A lone tyrosine stands among the aliphatic and charged side chains of a largely helical site on A-type ATP synthase subunit E, from a Candidatus Verstraetearchaeota archaeon. The starting design against this site is a 94-residue minibinder.

Target sequence: MSSQELISLEGLSAIVEEIVNDVKSSISKVLNEAEQRGLQTLNDAKERAKNIFEEHLNTAKLKAETEKRKIISSAEVEARIGILQARDEIIKRVFNEALIKLKEYVKTDEYYDKCLPRLISEGAKYIKCEKVILHLNKNDMKKFNEQLLRKLSSDIGIDITLSSKPIACVGGVIVESPDGKLSYDNTFEKILRELEPKLRVKLADMLFKEV

Starting binder: SRLERRIEAAVTIVVALLVAYAFGGLDDDLLDLPFDALDPDDDDDLRDVFFRALRKHFGGKKPATEVFVALSAAAGGDPELQARFQRAFDRATS

The predicted pose of the binder on its target:
């Protein structure tokens, strides 16, 4: 081999070695980029999984808080209804006991001489007829005699007749027109019903006032 | 108990109002009596204040007397209750 052939072989070897190194560098670059894309895909998947978990956790917390508020609110409403119902029963007891106590008053001569005639007169004036029919309870039918009827009829200028059918009341009267088209309820039960809306408010304040 | 005393006083007031209403007719001013000035824990004070208010409302006339008669009948012969009503009536008419 000549010296020129050896130099030419050495120059060719250097070119081959340079090409091999360029190929190695290119392969290394492709592998690094593939590794970086793989790591990025994994990190993106981890981040999505974390965000999904946090979203589910937050949704569950909000749902639990909403359910807690519903339970507490419902319990507060039920407790208030229960208190109002208990207070209503006490007020009903007061009204019923008052009507029971009036049973002693309606046995008195004062009731027959003054109160019952006044209740009849008021009803008769409302009806505005020349004749009226009275409805009384069983005891008052026995006690309210013809003398009292004639006196009252004369005093108010209205012809008064007594129904044969008793009504269920503590006291008072129902006054009816002869044709049955008009009636005036002047029983204590009716009077209590008319007073009741305002009286309930005032009794509630009196009965249930905190000290 | 405190509630039972309040219930008894309330029953007395309702009886008095029913009788007063029956003698006075439909009078909207009857329910304007000063319930908020009443001491519900002092039965005698409640009755005194209420009878004075009735007397003032009717000008010291019949309805206060008729209410006393009704309350006396409602006492059912209880001497202590009768005496309490008599004292309240005497104060209201003096």
């Amino acid at each position: 081999m000549s010296s020129q052939e050896l130099i030419s072989l050495e120059g060719l070897s250097a070119i081959v070695e340079e090409i091999v190194n360029d190929v190695k560098s290119s392969i290394s670059k492709v592998l690094n980029e593939a590794e970086q894309r793989g790591l990025q895909t994994l990190n993106d998947a981890k981040e999505r999984a974390k965000n999904i978990f946090e979203e589910h956790l937050n949704t569950a917390k909000l749902k639990a808080e909403t359910e807690k508020r519903k339970i507490i609110s419902s319990a507060e409403v039920e407790a208030r209804i229960g208190i109002l119902q208990a207070r209503d029963e006490i007020i009903k007891r007061v009204f019923n006991e008052a009507l029971i106590k009036l049973k002693e008053y309606v046995k008195t001569d004062e009731y027959y001489d003054k109160c019952l005639p006044r209740l009849i007169s008021e009803g008769a004036k409302y009806i505005k007829c020349e004749k009226v029919i009275l409805h009384l309870n069983k005891n008052d039918m026995k006690k309210f005699n013809e003398q009292l009827l004639r006196k009252l009829s004369s005093d108010i200028g209205i012809d008064i007749t007594l129904s044969s059918k008793p009504i269920a009341c503590v006291g008072g009267v129902i006054v009816e027109s002869p044709d049955g088209k008009l009636s005036y309820d002047n029983t204590f039960e009716k009077i209590l019903r008319e007073l009741e809306p305002k009286l309930r408010v005032k009794l509630a304040d009196m009965l249930f006032k905190e000290v | 108990s405190r509630l039972e005393r309040r219930i008894e006083a309330a029953v007395t007031i309702v009886v008095a109002l029913l009788v007063a209403y029956a003698f006075g007719g439909l009078d909207d001013d009857l329910l304007d009596l000063p319930f908020d000035a009443l001491d519900p824990d002092d039965d005698d004070d409640l009755r005194d204040v209420f009878f004075r208010a009735l007397r003032k409302h009717f000008g010291g006339k019949k309805p206060a007397t008729e209410v006393f008669v009704a309350l006396s009948a409602a006492a059912g012969g209880d001497p202590e209750l009768q005496a309490r009503f008599q004292r309240a009536f005497d104060r209201a008419t003096s």

Every structure and outcome here comes from prediction, and none has been measured. Residues cited with numbers of 90 and above belong to the target, and those with lower numbers to the binder. Each variant is compared with the parent sequence, the best design up to that point.

The tyrosine is Y105, initially touched by V19 of binder helix 1 and by A70 and A73 of helix 4. Helix 1 supplies most of the interface, running from the target's L207 and V94 past A98 and L102 to R118. Helix 2 lies by L195, K198 and K202.

I7V/L31W is predicted to be tolerated, ranking about level with the parent sequence. In helix 1, isoleucine rests against I90 and R93, which the shorter valine only grazes. In helix 2, tryptophan keeps the leucine's contacts with L195 and K198 and reaches L199, but the backbone hydrogen bond to K202 goes, while D32 gains a salt bridge to that lysine. Gains and losses may cancel, and neither change is kept.

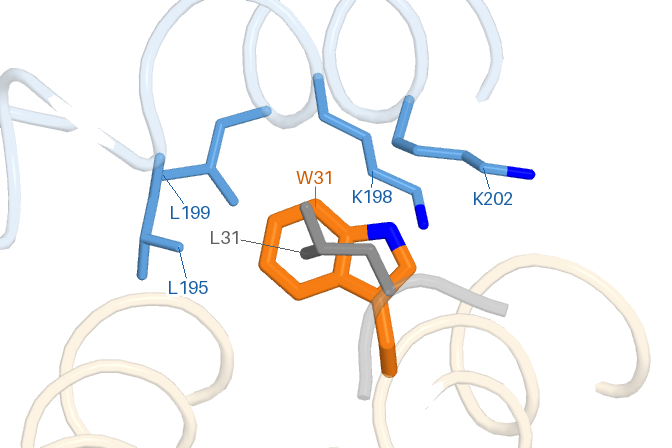
L31W with L195, K198, L199 and K202, showing the old side chain in gray, the new one in orange and target residues in blue. Dashes in these pictures mark polar contacts in a single prediction; the text goes by what most predictions agree on, which may be fewer bonds.

With D27N, the ranking is essentially unchanged. This loop position has no lasting contact with the target as either aspartate or asparagine, so its charge seems to matter little. Although V15 slips away from L102, there is no clear net effect, and the parent sequence stays.

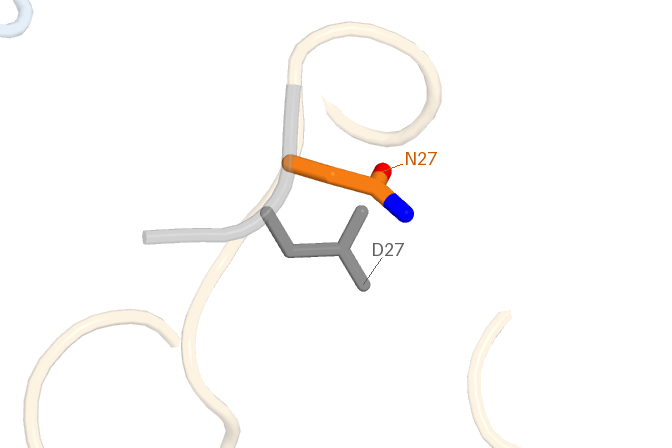
D27N, with no target residue near enough to draw.

I7D/A10I/A22R/G25Y is predicted to be severely damaging. The complex can no longer be modelled with confidence, so only the old contacts offer clues. Aspartate puts a charge where I7 meets I90, and isoleucine adds bulk where A10 fits against V94, M206 and L207. Arginine brings a long cation to where A22 touches L119 and hydrogen-bonds through its backbone to R118. Loop residue G25 has no regular partner. Any of the four changes could be responsible.

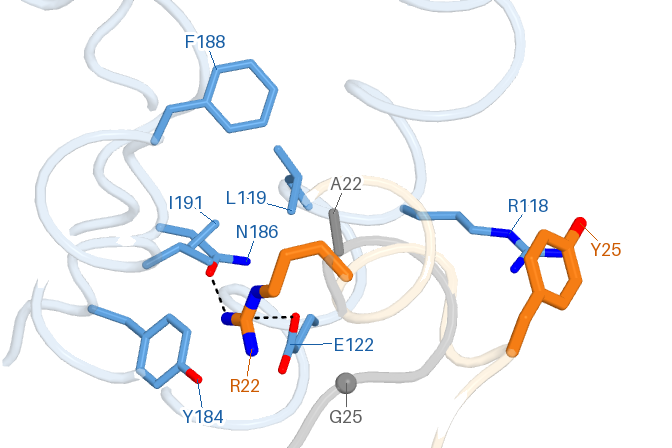
A22R and G25Y near the target's R118, L119, E122, F188 and I191.

L18I/L31T/L38I/G76K gives a predicted gain and becomes the parent sequence. In helix 1, I18 retains the leucine's contacts with L102, I191 and L192 and adds F188, suggesting that its branching suits this hydrophobic patch. K76, in a loop where glycine had no steady partner, forms a salt bridge with E104. Against that, T31 gives up the leucine's helix 2 contacts and only brushes K202, and Y21 loses its hydrogen bond to E194. Loop position 38 stays out of contact. Positions 18 and 76 are plausible contributors, but neither is isolated.

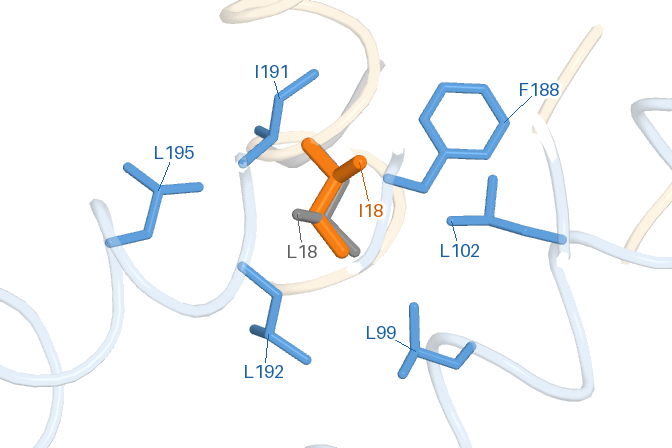
L18I among L99, L102, F188, I191, L192 and L195.

For R6K/A10I/L30M/P40A, the modelled interface deteriorates. R6 hydrogen-bonds to the backbone of L207 and K209, whereas lysine, with a less extensive set of donors, bonds to the M206 backbone instead. Isoleucine at 10 trades V94 for L203 and L207. M30 loses the leucine's hold on K198 and L199, and A40 loses the proline's faint contacts. Helix 1 also parts from I90, M206 and F95 at positions 7, 13 and 14, which hints that it is sitting differently.

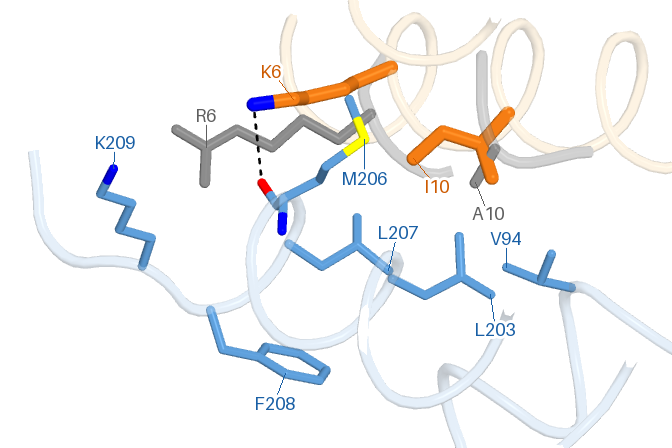
A10I and R6K beside V94, L203, M206, L207, F208 and K209.

V15E ranks lower. Valine in the middle of helix 1 lies against A98 and L102. Glutamate keeps L102 and makes a salt bridge with K101, but leaves A98, and binder A70 comes away from Y105. The likely lesson is that an ion pair does not repay the cost of placing a carboxylate against a nonpolar surface.

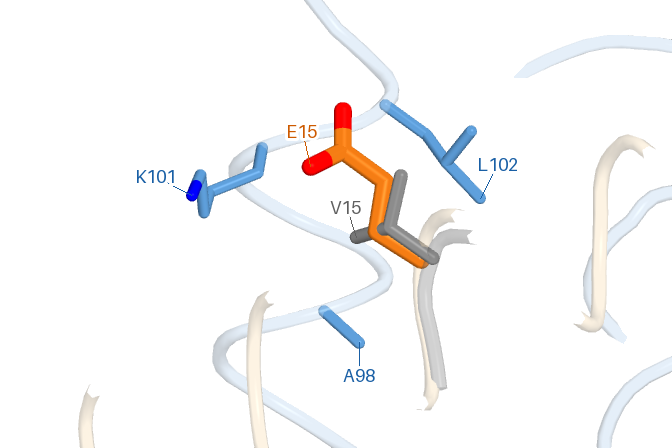
V15E with A98, K101 and L102.

Predicted affinity increases with L46Y/E66Y, and both changes are carried forward. E66 in helix 4 sits close to the target's E110, a like charge, while the neutral tyrosine lightly touches E110 and K114. Relief of that repulsion is a reasonable explanation, though position 46 in helix 3, out of contact before and after, could act through the binder's fold. Elsewhere, R6 gains contact with K209 and V11 with K101, while A73 leaves Y105 and K76 loosens from E104.

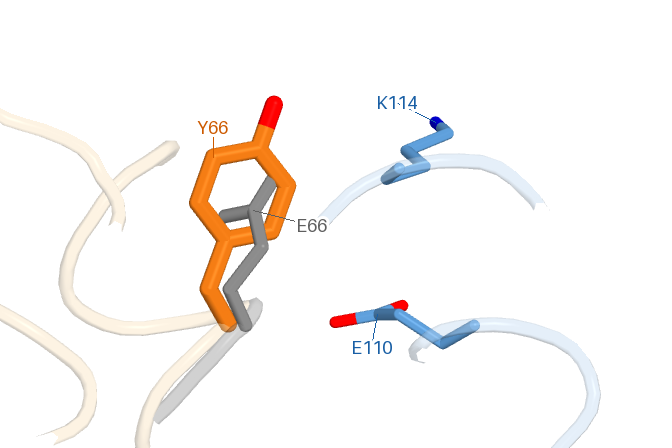
E66Y next to E110 and K114.

V19Y brings a predicted loss. The helix 1 valine touches Y105, and tyrosine keeps that contact while extending to L102. Binder T31, meanwhile, loses touch with K198. The contacts do not clearly account for the outcome, although a large ring may be hard to fit where helices 1 and 4 both approach Y105.

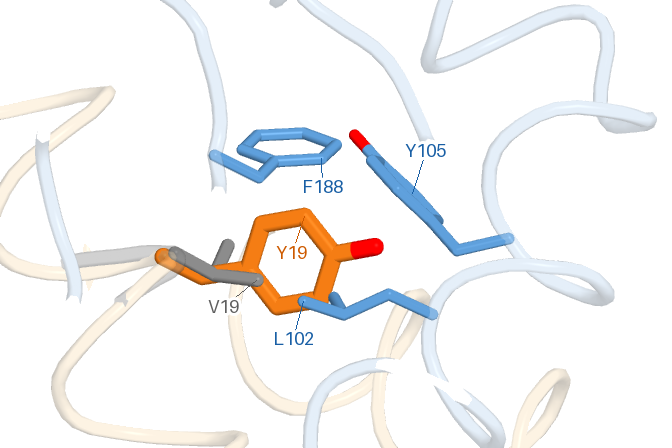
V19Y with L102, Y105 and F188.

R6S/Y21L/V69Q/K76D is predicted to be damaging. Serine lacks the reach of arginine and loses the hydrogen bonds to the L207 and K209 backbone, and nearby R2 lets go of V211. Aspartate at 76 sets a negative charge beside E104. L21 still meets I191 and L195, and Q69 still meets E110, so suspicion falls mainly on positions 6 and 76, without separating them.

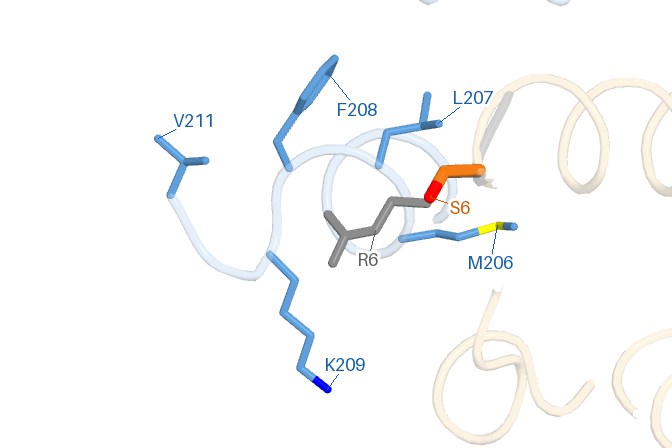
R6S near M206, L207, F208, K209 and V211.

Predicted affinity decreases with K76T alone. The lysine only skims E104 in this parent sequence, whereas threonine sits against it, and A73 regains Y105. Packing therefore does not explain the loss. A positive charge near E104 may help even without a steady salt bridge, which would also fit the earlier results with lysine and aspartate in this loop.

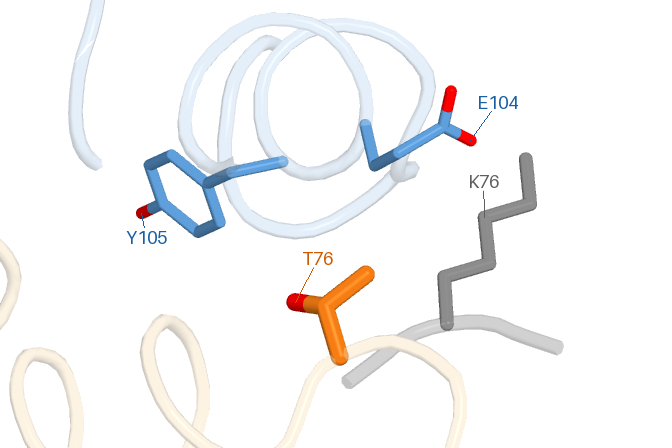
K76T by E104 and Y105, with the old binder laid onto the new pose.

E4Q/V14I/I18Y/D41W ranks below the parent sequence. At first sight helix 1 does well: Q4 gains a hydrogen bond to R93, I14 adds L203 to the valine's F95 and A98, and Y18 meets the same hydrophobic partners as isoleucine. However, V15 loses L102, F23 loses side-chain contact with R118, and loop residue W41 lacks the aspartate's slight touch on V211. Extra bulk at 14 and 18 may displace neighboring contacts, but no single change can be blamed.

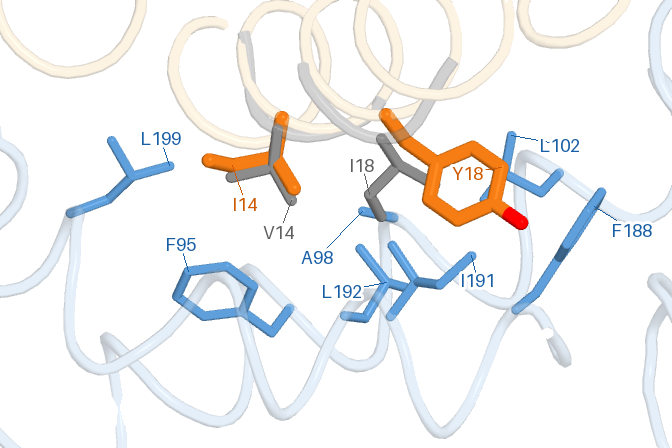
I18Y and V14I among F95, A98, L102, F188, I191, L192 and L199.

F23Y/Y66F leaves the modelled interface about as favorable as before and is not adopted. At the end of helix 1, Y23 adds hydrogen bonds to Y105 and E110 and preserves contact with K114 and C115. It keeps the backbone bond to R118 but no longer leans on that residue. F66 settles against E110, which tyrosine only brushed. Either ring appears acceptable at both positions, perhaps because new hydrogen bonds merely replace those made with water.

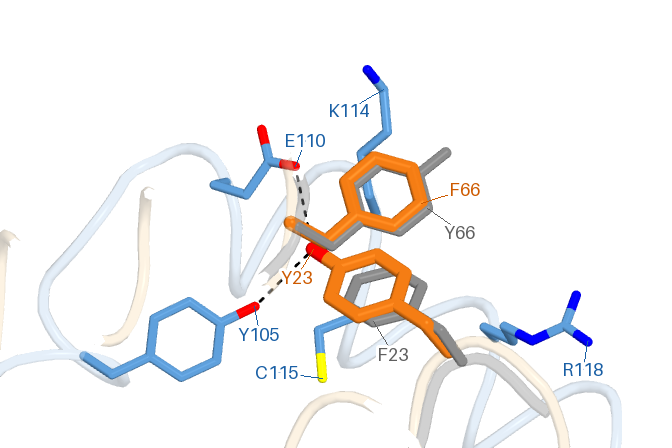
F23Y and Y66F with Y105, E110, K114, C115 and R118.

L3R/D32N is predicted to be tolerated, with no clear gain. Near the start of helix 1, arginine is as marginal to I90 and L207 as leucine is. In helix 2, asparagine moves closer against K202 but cannot offer it a negative charge. Both positions look peripheral, and the parent sequence is retained.

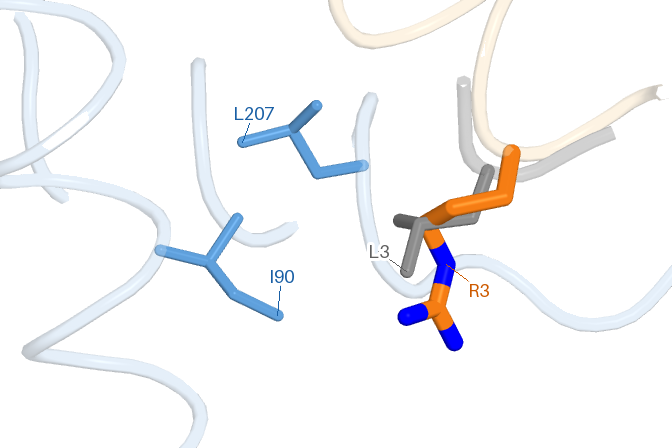
L3R near I90 and L207.

R47Y is predicted to be advantageous and joins the parent sequence. Neither arginine nor tyrosine at this helix 3 position makes steady contact with the target, and the only contact gained is between K76 and E104. The interface offers little explanation, so an indirect effect on the binder's fold remains a conjecture.

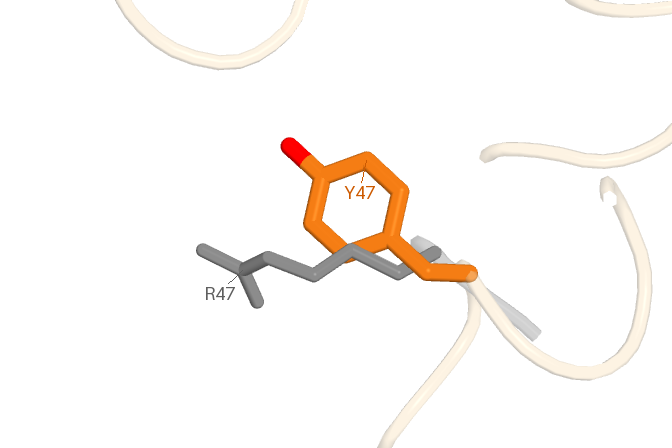
R47Y, with no target residue close enough to be shown.

With A70I, the modelled interface deteriorates sharply. Isoleucine touches Y105 just as alanine does, but Y66 loses E110 and the salt bridge from K76 to E104 breaks. Since these losses fall on either side of position 70, the larger, branched side chain probably wedges helix 4 away from the target.

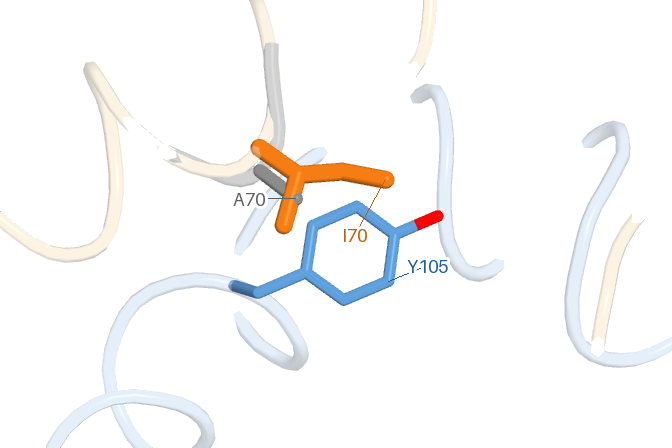
A70I against Y105.

A70E likewise ranks far lower. Glutamate also maintains contact with Y105, while V69 loses E110, K76 separates from E104 and V15 leaves L102. With both a hydrophobic and a charged replacement faring badly, size is the likeliest common cause: there seems to be room for little more than a methyl group.

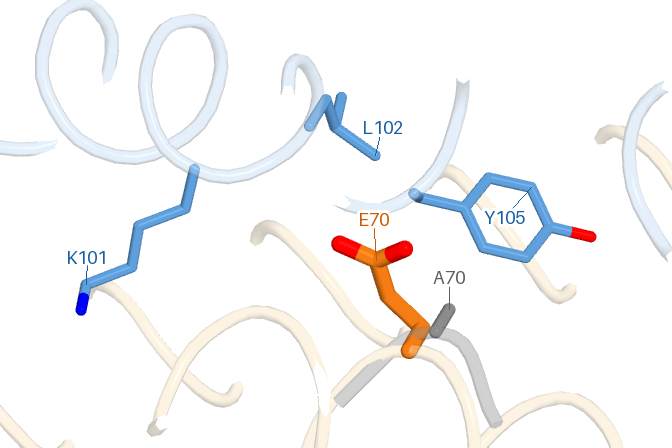
A70E with K101, L102 and Y105.

R2A/E4R/A10L/L17V, all in helix 1, produces a predicted loss. A2 gives up the arginine's contact with V211, and reversing the charge at 4 removes a salt bridge with R93. V17 keeps the leucine's contact with L199. L10 leaves V94 and lies against L203, M206 and L207, while I13 loses M206 and I18 loses I191. This resembles the shift seen with isoleucine at 10 and suggests crowding, though neither enlargement is tested alone.

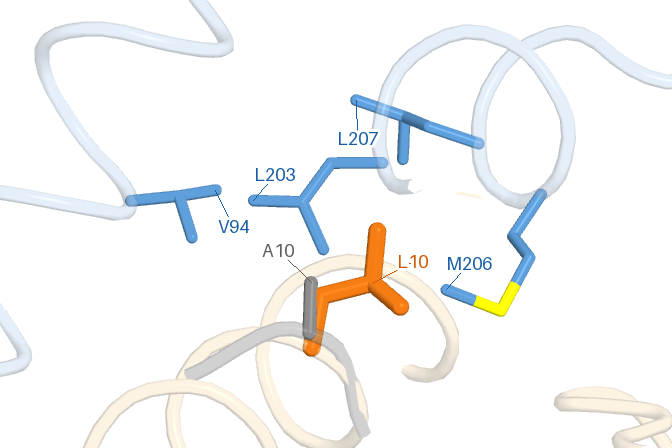
A10L among V94, L203, M206 and L207.

The best design overall is the R47Y variant, which carries L18I/L31T/L38I/L46Y/R47Y/E66Y/G76K. It ranks far higher than the starting binder, and its interface is predicted with confidence.

Final binder: SRLERRIEAAVTIVVALIVAYAFGGLDDDLTDLPFDAIDPDDDDDYYDVFFRALRKHFGGKKPATYVFVALSAAAKGDPELQARFQRAFDRATS

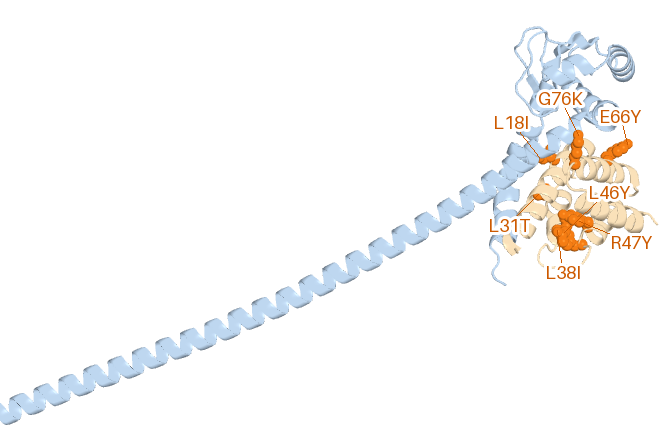
The whole final complex, with the target in pale blue, the binder in pale orange and side chains that differ from the start as orange spheres.

Against this target, the predictions favor a helix with compact nonpolar side chains along its contact face. Valines at binder positions 11, 14 and 15 surround A98, V19 meets Y105, and I18 sits against L102, F188, I191 and L192. Alanine is strongly preferred at 70, facing Y105, and is the safer choice at 10, although the evidence there comes from combined changes. Either phenylalanine or tyrosine serves at 23 and 66, near K114 and E110.

At the edges, the favored designs keep R6 bonded to the backbone of L207 and K209, place lysine at 76 near E104, and have no negative charge at 66. They also carry tyrosine at 47, for reasons the contacts leave open. The predictions argue against enlarging position 70, putting a large ring at 19 or a carboxylate at 15, and removing the positive charge at 76. An added contact or salt bridge is not enough in these models, and seems to count for little when it disturbs the fit of its neighbors.